# Shaping a minibinder against fruit fly RPAP2

The starting design is a 69-residue minibinder that lays two helices and a short tail against the putative RNA polymerase II subunit B1 CTD phosphatase RPAP2 homolog from the melanogaster group. All structures and binding effects here are computed, not measured.

Target sequence: MTTEKGEQLRQQLIAAVVKKRAAIARAHEIVVRLLEPGIPEPEFLSLLCEIGPPNYSDIVDEREINKLCGYPLCSTVLENVPKQKYSISASKNKVYDITERKKFCSGYCFKASEYIKSQVPTSPLWLRDRETRPSFQLLPRNT

Starting binder: GKKSSDEDEEEMEWLMEQFQQLMEQIKEFMKEEGSGKPSKKDRKKLMALMQMLDALMDMLLEGFEEIFA

A model of the two together, with the target as the first chain:
């Protein structure tokens, strides 16, 4: 008889929908939290497993709008951000696409941000609790 | 009309059955949690199943919105 099986499947689907909506809402909360300067490194790393690459891109973009360096661990204010997409180096005879680079205060922050973004899981947010938590690595600073 | 409603109900039932089948396949992969690390091929297959399940759920939600909106 399919009626009892159909009701169990419907309940399973409803539970999955609720879980997915909660995971999406949680990811948005994390985006908002990572717009603030001064987040501790352990807290930043603990949040990365609950977001996806599009959420990370949103963090970088929204930080630029608020004139903060796009790298979430950086508190530097962006000043004199160029509006153009390209930069010309007369000394090197090259044209550079700076669309993404201009969102960061330094070359290090740009590279560090891309490095950690590449480690953000791509699996659906609502299924992350079924996966082993990755070990995130931060880009070392040169001193 | 009625034709559109009946076809939508049949499609939704088929999609819900596919959802259950994908959930079962994912559950089978998770049964190996204590036997060791899954292979690189197995991890890729699990990711594909999870992505298919997520896409299927979006189709189910879109169908519900079309019927009850």
């Amino acid at each position: 008889m399919t009626t009892e099986k159909g009701e169990q499947l419907r309940q399973q689907l409803i539970a999955a929908v609720v879980k997915k909506r909660a995971a999406i809402a949680r990811a948005h909360e994390i985006v908002v939290r990572l717009l603030e300067p001064g987040i501790p490194e352990p807290e930043f790393l603990s949040l990365l497993c609950e977001i996806g690459p599009p959420n990370y891109s949103d963090i970088v973009d929204e930080r630029e709008i608020n004139k903060l360096c796009g790298y979430p661990l950086c508190s530097t204010v962006l000043e004199n951000v160029p509006k153009q997409k390209y930069s010309i180096s007369a000394s090197k005879n090259k044209v550079y696409d700076i669309t993404e680079r201009k969102k960061f205060c330094s070359g290090y922050c740009f590279k560090a941000s891309e490095y950690i973004k590449s480690q953000v899981p791509t699996s659906p947010l609502w299924l992350r609790d079924r996966e082993t938590r990755p070990s995130f690595q931060l880009l070392p600073r040169n001193t | 009309g009625k034709k559109s409603s009946d076809e939508d109900e049949e499609e939704m039932e088929w999609l819900m059955e596919q959802f259950q089948q994908l959930m079962e396949q994912i559950k089978e992969f998770m049964k190996e949690e204590g036997s060791g690390k899954p292979s690189k091929k197995d991890r890729k297959k699990l990711m594909a199943l999870m992505q298919m399940l997520d896409a299927l759920m979006d189709m189910l939600l879109e169908g519900f919105e079309e019927i009850f909106a």

The binder's first helix rests M16, F19 and Q20 on a target helix around L9 and L13. Its second helix spans that helix and a target loop containing P124, W126 and L127, with binder D54 and D58 forming salt bridges to target K20.

Each candidate is compared with the parent sequence, the best design so far.

## The second helix and its neighbors

What does Q51H+L61E do? It ranks higher than the start and becomes the parent sequence. Binder Q51 only grazes the target loop, whereas H51 hydrogen-bonds to the backbone of target T122 and rests on P124. Binder E61 keeps leucine's contact with target V17 and adds a salt bridge to R21. Either replacement could explain the gain.

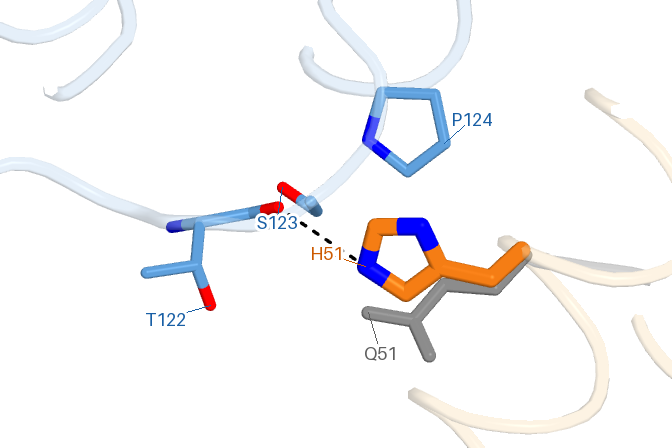
Q51H beside target T122, S123 and P124, with the old side chain gray, the new one orange and target residues blue. Only one of the repeated predictions is pictured each time, with dashes for its possible hydrogen bonds; the description keeps to bonds found in a majority of the models.

How does M57L fare? It is predicted to stabilize the complex and is carried forward. Binder M57 touches target L13, A16, V17 and W126; leucine gives up L13 and reaches K20. Its branched, less flexible side chain may suit this largely nonpolar patch better.

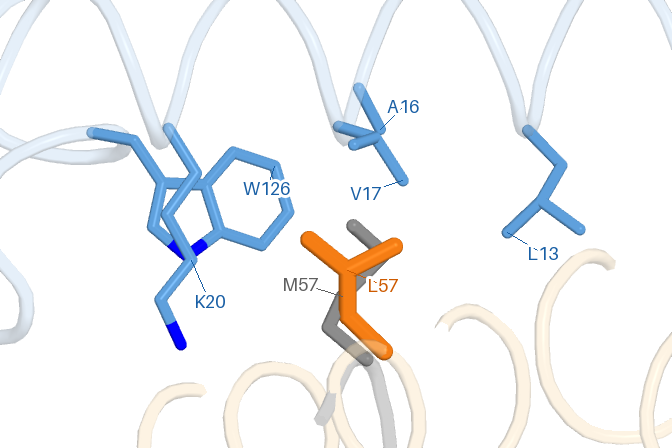
M57L among target L13, A16, V17, K20 and W126.

What about F19M+L53F+L57E? The candidate ranks much lower, with no reliable bound arrangement. In the parent sequence, binder F19 touches target Q12, L53 meets W126 and L127, and L57 fills the nonpolar patch. Burying a charge at 57 is a plausible cause, though the other replacements may contribute.

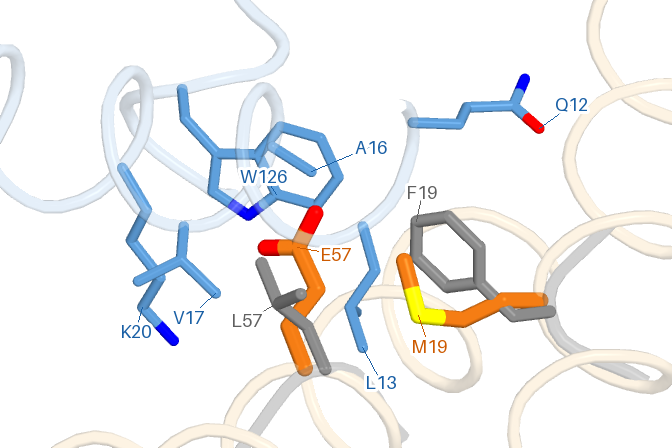
L57E and F19M laid onto the parent's pose, near target Q12, L13, A16, V17, K20 and W126.

Where does M50S+E61D land? It comes out behind in the prediction. Binder M50 spreads across target S123, P124, L127 and E131, while serine keeps only P124 and adds a hydrogen bond to R130. Binder D61 retains glutamate's contacts, so reduced packing at 50 is the more visible suspect.

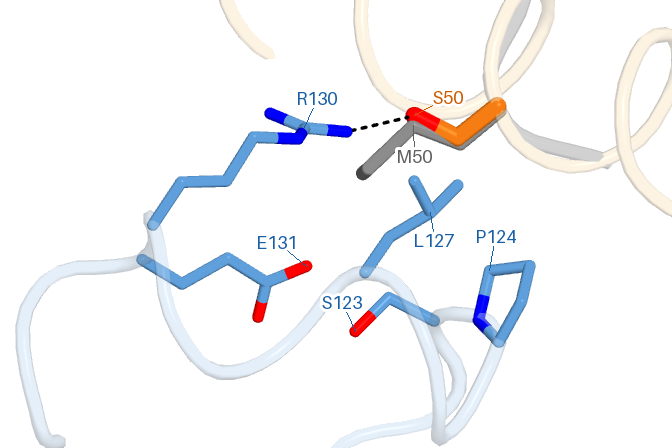
M50S with target S123, P124, L127, R130 and E131.

## The tail and the helical faces

What happens with E33L+F64Y+F68Y? The ranking is essentially unchanged. Binder Y64 keeps phenylalanine's contact with target L13 and also reaches R10. Positions 33 and 68 have no lasting target contact before or after, leaving their chemistry little to act on.

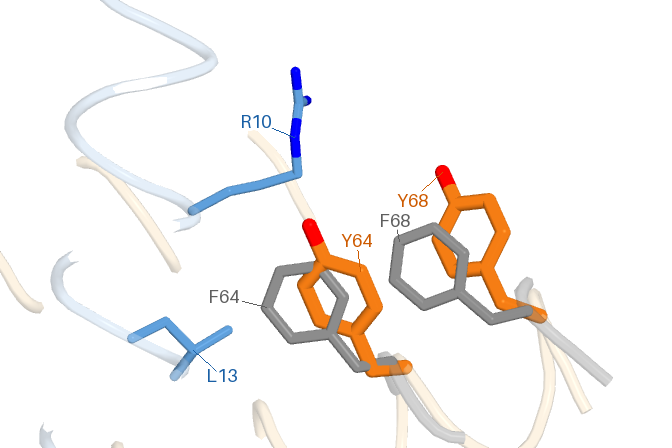
F64Y and F68Y near target R10 and L13.

How does M50Q+D54S compare? It comes out level. Binder Q50 keeps methionine's hold on target P124 and L127 but releases S123 and E131. Binder S54 loses the salt bridge to target K20 yet still hydrogen-bonds to W126. Binder E61 now pairs with K20, which may compensate.

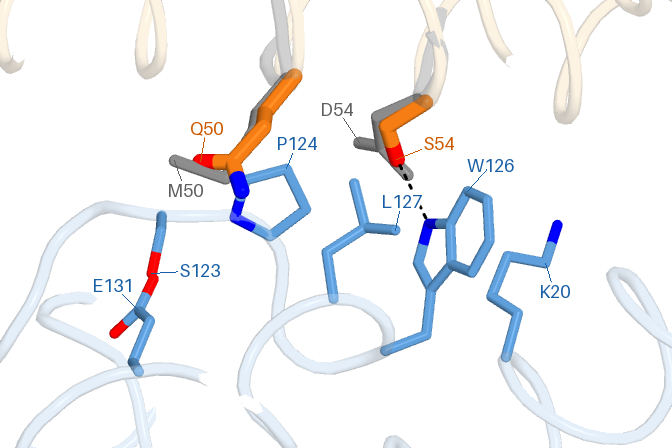
M50Q and D54S with target K20, S123, P124, W126, L127 and E131.

And M16F+D54P? This pair is computed to be strongly unfavorable, and its placement is uncertain. Binder M16 only brushes target L9 in the parent sequence, while D54 links target K20 and W126. Proline can supply neither polar interaction and tends to disrupt helices, though phenylalanine's bulk could also matter.

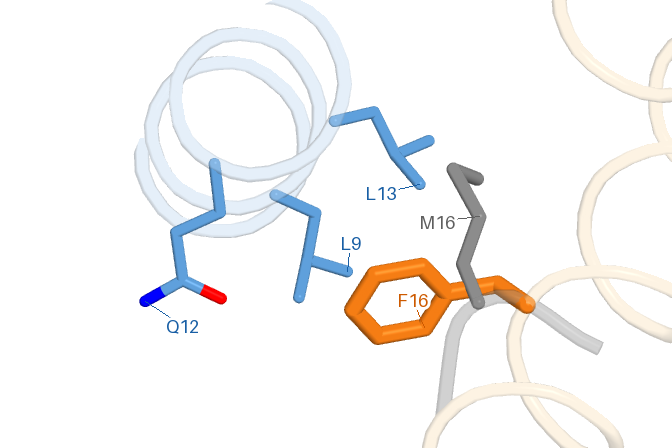
M16F near target L9, Q12 and L13.

What comes of F19T+E33H+L53I? It falls far behind in the prediction. Binder position 19 shifts from target Q12 to L13, and I53 keeps W126 but loses L127. Position 33 stays clear of the target, while binder M30 and M50 shed loop contacts. Threonine and isoleucine branch close to the backbone, which may weaken the helices or spoil their fit.

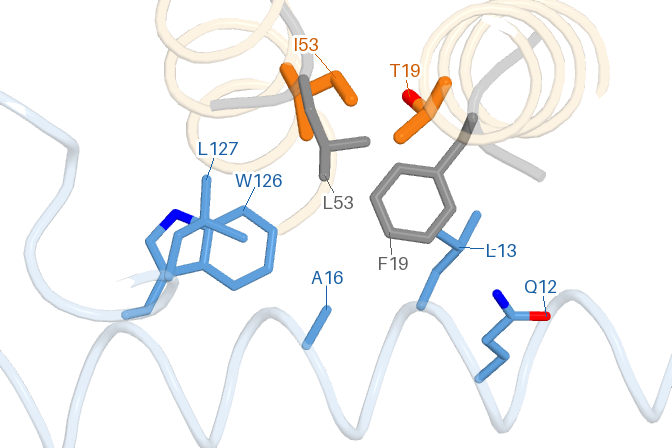
F19T and L53I with target Q12, L13, A16, W126 and L127.

## Around target K20 and W126

How does M50Y+D58N rank? About the same as the parent sequence. Binder Y50 still covers the target loop, trading S123 for R130. Binder N58 hydrogen-bonds to target K20 in place of a salt bridge, and D54 loses its bridge too. New pairings, binder E61 with target K20 and binder E65 with target R21, may offset this.

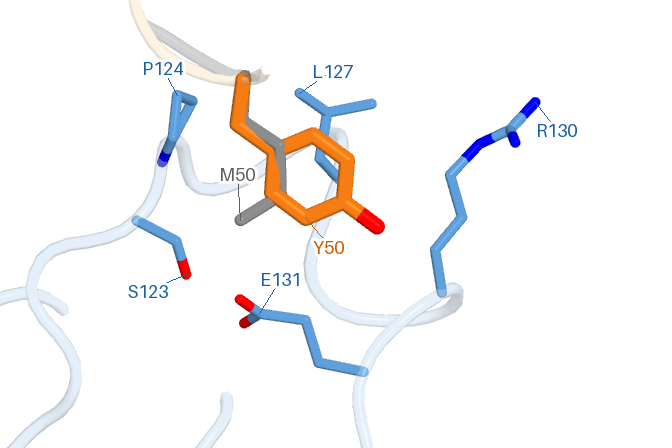
M50Y against target S123, P124, L127, R130 and E131.

What is the effect of L53F+D58F? It is predicted to destabilize the complex greatly, leaving no dependable pose. Binder L53 normally sits against target W126 and L127, and D58 pairs with K20. The candidate adds bulk at both positions and removes a charge partner, and these effects cannot be separated.

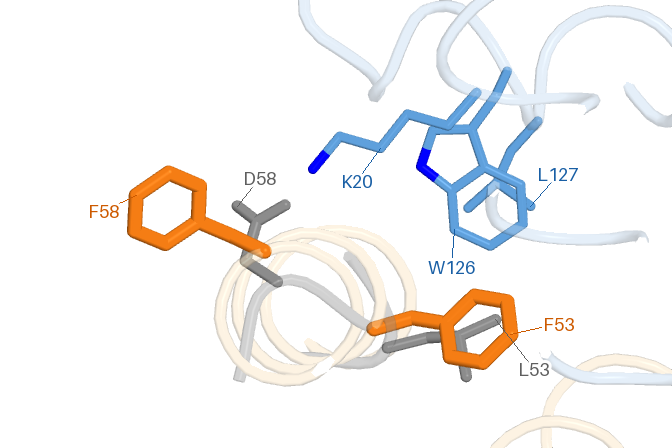
L53F and D58F near target K20, W126 and L127.

Does E13Y+Q21S change the ranking? Not appreciably. Binder E13 has no stable target contact, whereas tyrosine reaches target M1 and G6. Binder position 21 stays out of the interface. Packing at the target's tip seems to add little here.

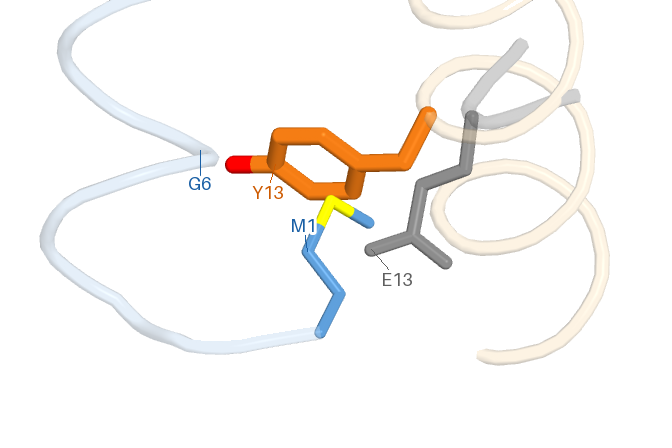
E13Y beside target M1 and G6.

Where does L53F+F64I place? It ranks lower. Binder F53 still touches target W126 and L127, and I64 still touches L13, so the contacts offer no clear explanation. They do show that phenylalanine at 53 can be accommodated in a modelled complex.

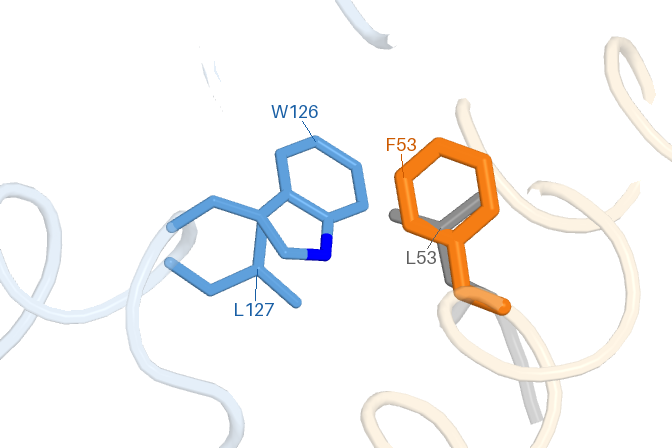
L53F against target W126 and L127.

## The edges of the interface

What does M47L+F68Y bring? The prediction barely moves. Leucine preserves binder M47's contact with target S123, and position 68 remains unengaged. Binder F64 loses target L13 while binder E65 gains a salt bridge to target R21, changes that may balance.

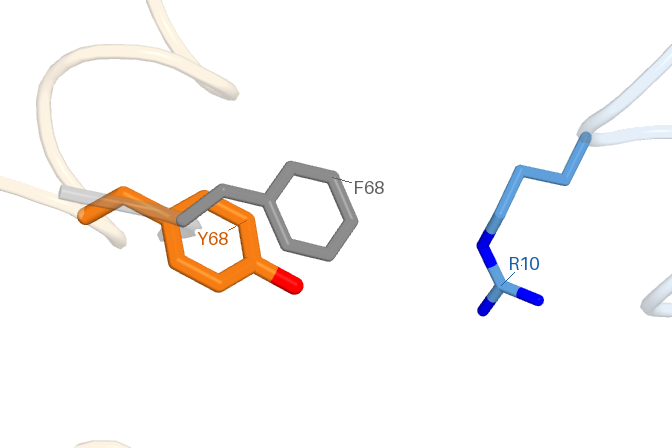
F68Y near target R10.

How does E13Y do alone? It is computed to be neutral. The binder's tyrosine touches target M1, which glutamate does not hold, and binder F19 gains target W126. Extra contacts need not mean stronger predicted binding.

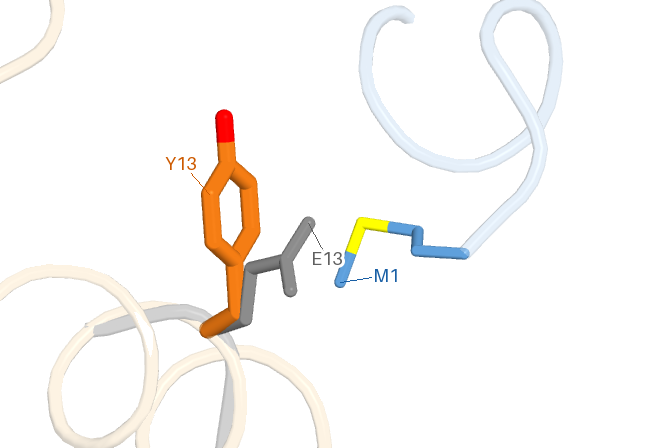
E13Y next to target M1.

And M47L by itself? It also ranks level. Leucine rests on target S123 as methionine does, although binder M50 slips off that serine. Either nonpolar side chain appears adequate here.

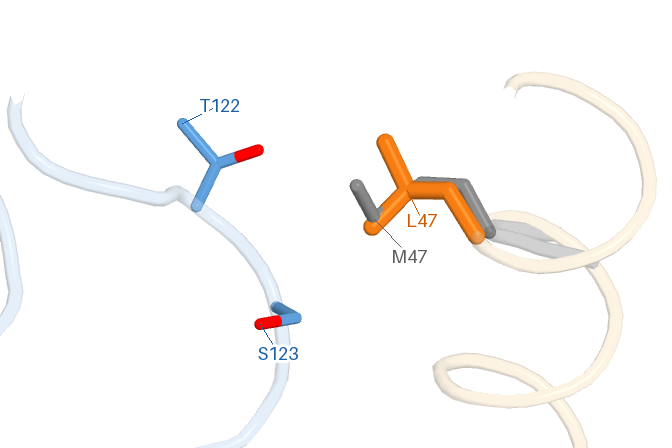
M47L near target T122 and S123.

## Polar partners and the helix ends

What follows from D54M+E61D? The candidate ranks far lower and cannot be placed with confidence. Methionine cannot reproduce binder D54's salt bridge to target K20 or its side-chain hydrogen bonding near W126. Aspartate at 61 has already proved able to reach target R21, so position 54 is the likelier cause.

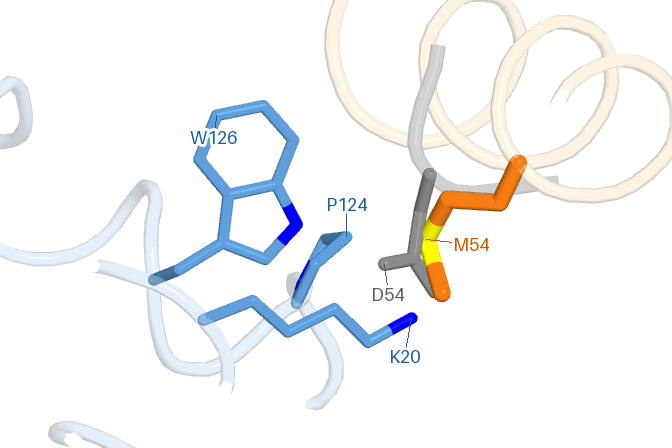
D54M laid onto the parent's pose, with target K20, P124 and W126.

How does M30S+M52Q+F64Y turn out? It comes out ahead in the prediction and becomes the parent sequence. Binder M30 leans on target R130, whereas serine hydrogen-bonds to its backbone, and binder I26 now packs against it. Position 52 stays off the target, and Y64 loses phenylalanine's contact with target L13. The new hydrogen bond may help, but no replacement is tested alone.

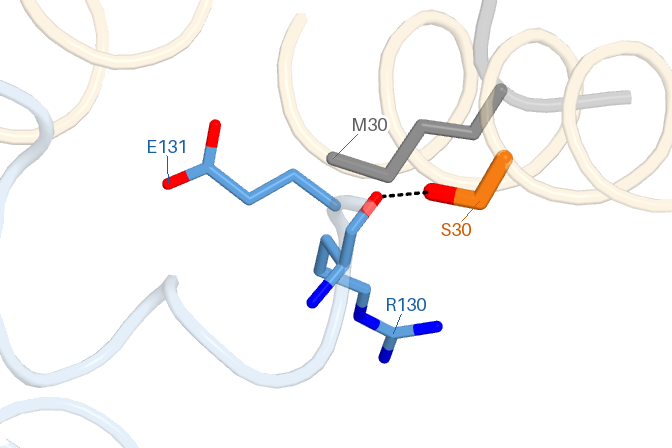
M30S beside target R130 and E131.

What about L57K+F68I? It is computed to be highly unfavorable, with no trustworthy bound structure. In this parent sequence, binder F68 lies across target L13, I14 and V17, and isoleucine offers less surface. Lysine at 57 would bring positive charge into the nonpolar patch beside target K20. Both could hurt.

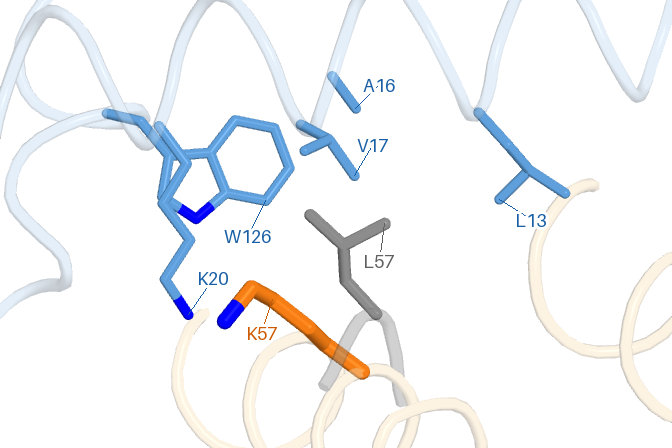
L57K laid onto the parent's pose, among target L13, A16, V17, K20 and W126.

What does E13Y+K27D do? It ranks higher and is kept. Binder Y13 packs against target M1 and G6, where glutamate only skims M1. Binder K27 hardly meets the like-charged target R130, while aspartate forms a salt bridge with it. E13Y was neutral earlier, which points to the charge reversal, although the parent sequence has since changed.

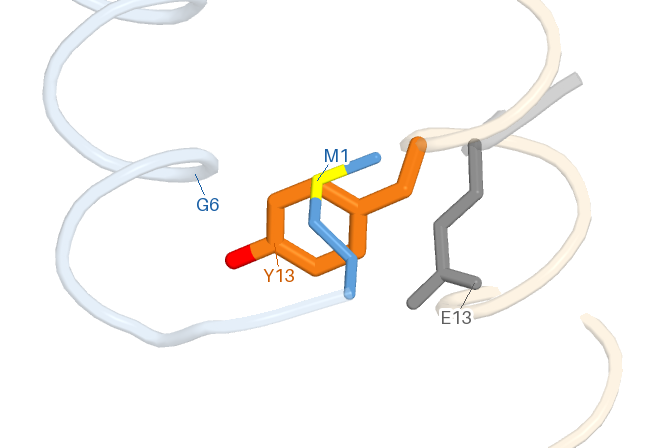
E13Y with target M1 and G6.

## The assembled interface

The best design carries E13Y+K27D+M30S+Q51H+M52Q+M57L+L61E+F64Y. It ranks far higher than the start, and its interface is predicted with confidence.

Final binder: GKKSSDEDEEEMYWLMEQFQQLMEQIDEFSKEEGSGKPSKKDRKKLMALMHQLDALLDMLEEGYEEIFA

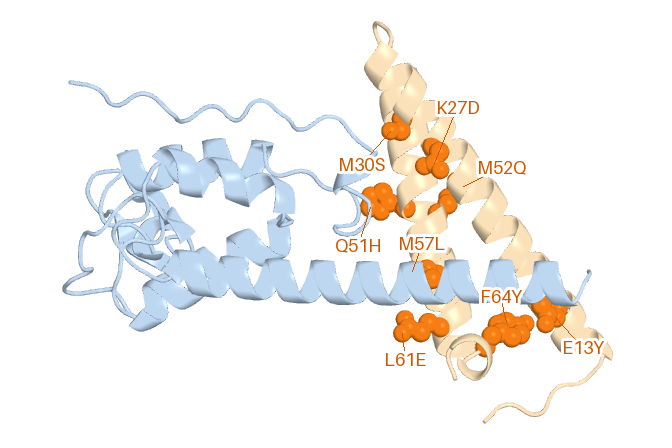
The final complex, with the target pale blue, the binder pale orange and side chains that differ from the start as orange spheres.

## What this target wants

The predictions favor a nonpolar center. Leucine at binder 57, against target A16, V17 and W126, is the only gain isolated to one replacement. Binder L53 covers target W126 and L127, while M16, F19, L60 and F68 surround target L13. Binder 50 appears to need a sizeable side chain on the target loop, with methionine, glutamine and tyrosine all tolerated.

Around that center, the predictions favor acids facing the target's basic residues: binder D54 and D58 at K20, E61 at R21 and D27 at R130. Binder H51 and S30 add hydrogen bonds to the loop's backbone. Candidates with serine at 54 or asparagine at 58 hold level, so compact polar groups can apparently stand in.

The predictions argue against charge at binder 57, phenylalanine or isoleucine at 53, proline or methionine at 54, and phenylalanine at 58. Each appears only alongside other replacements, so these cautions remain inferences.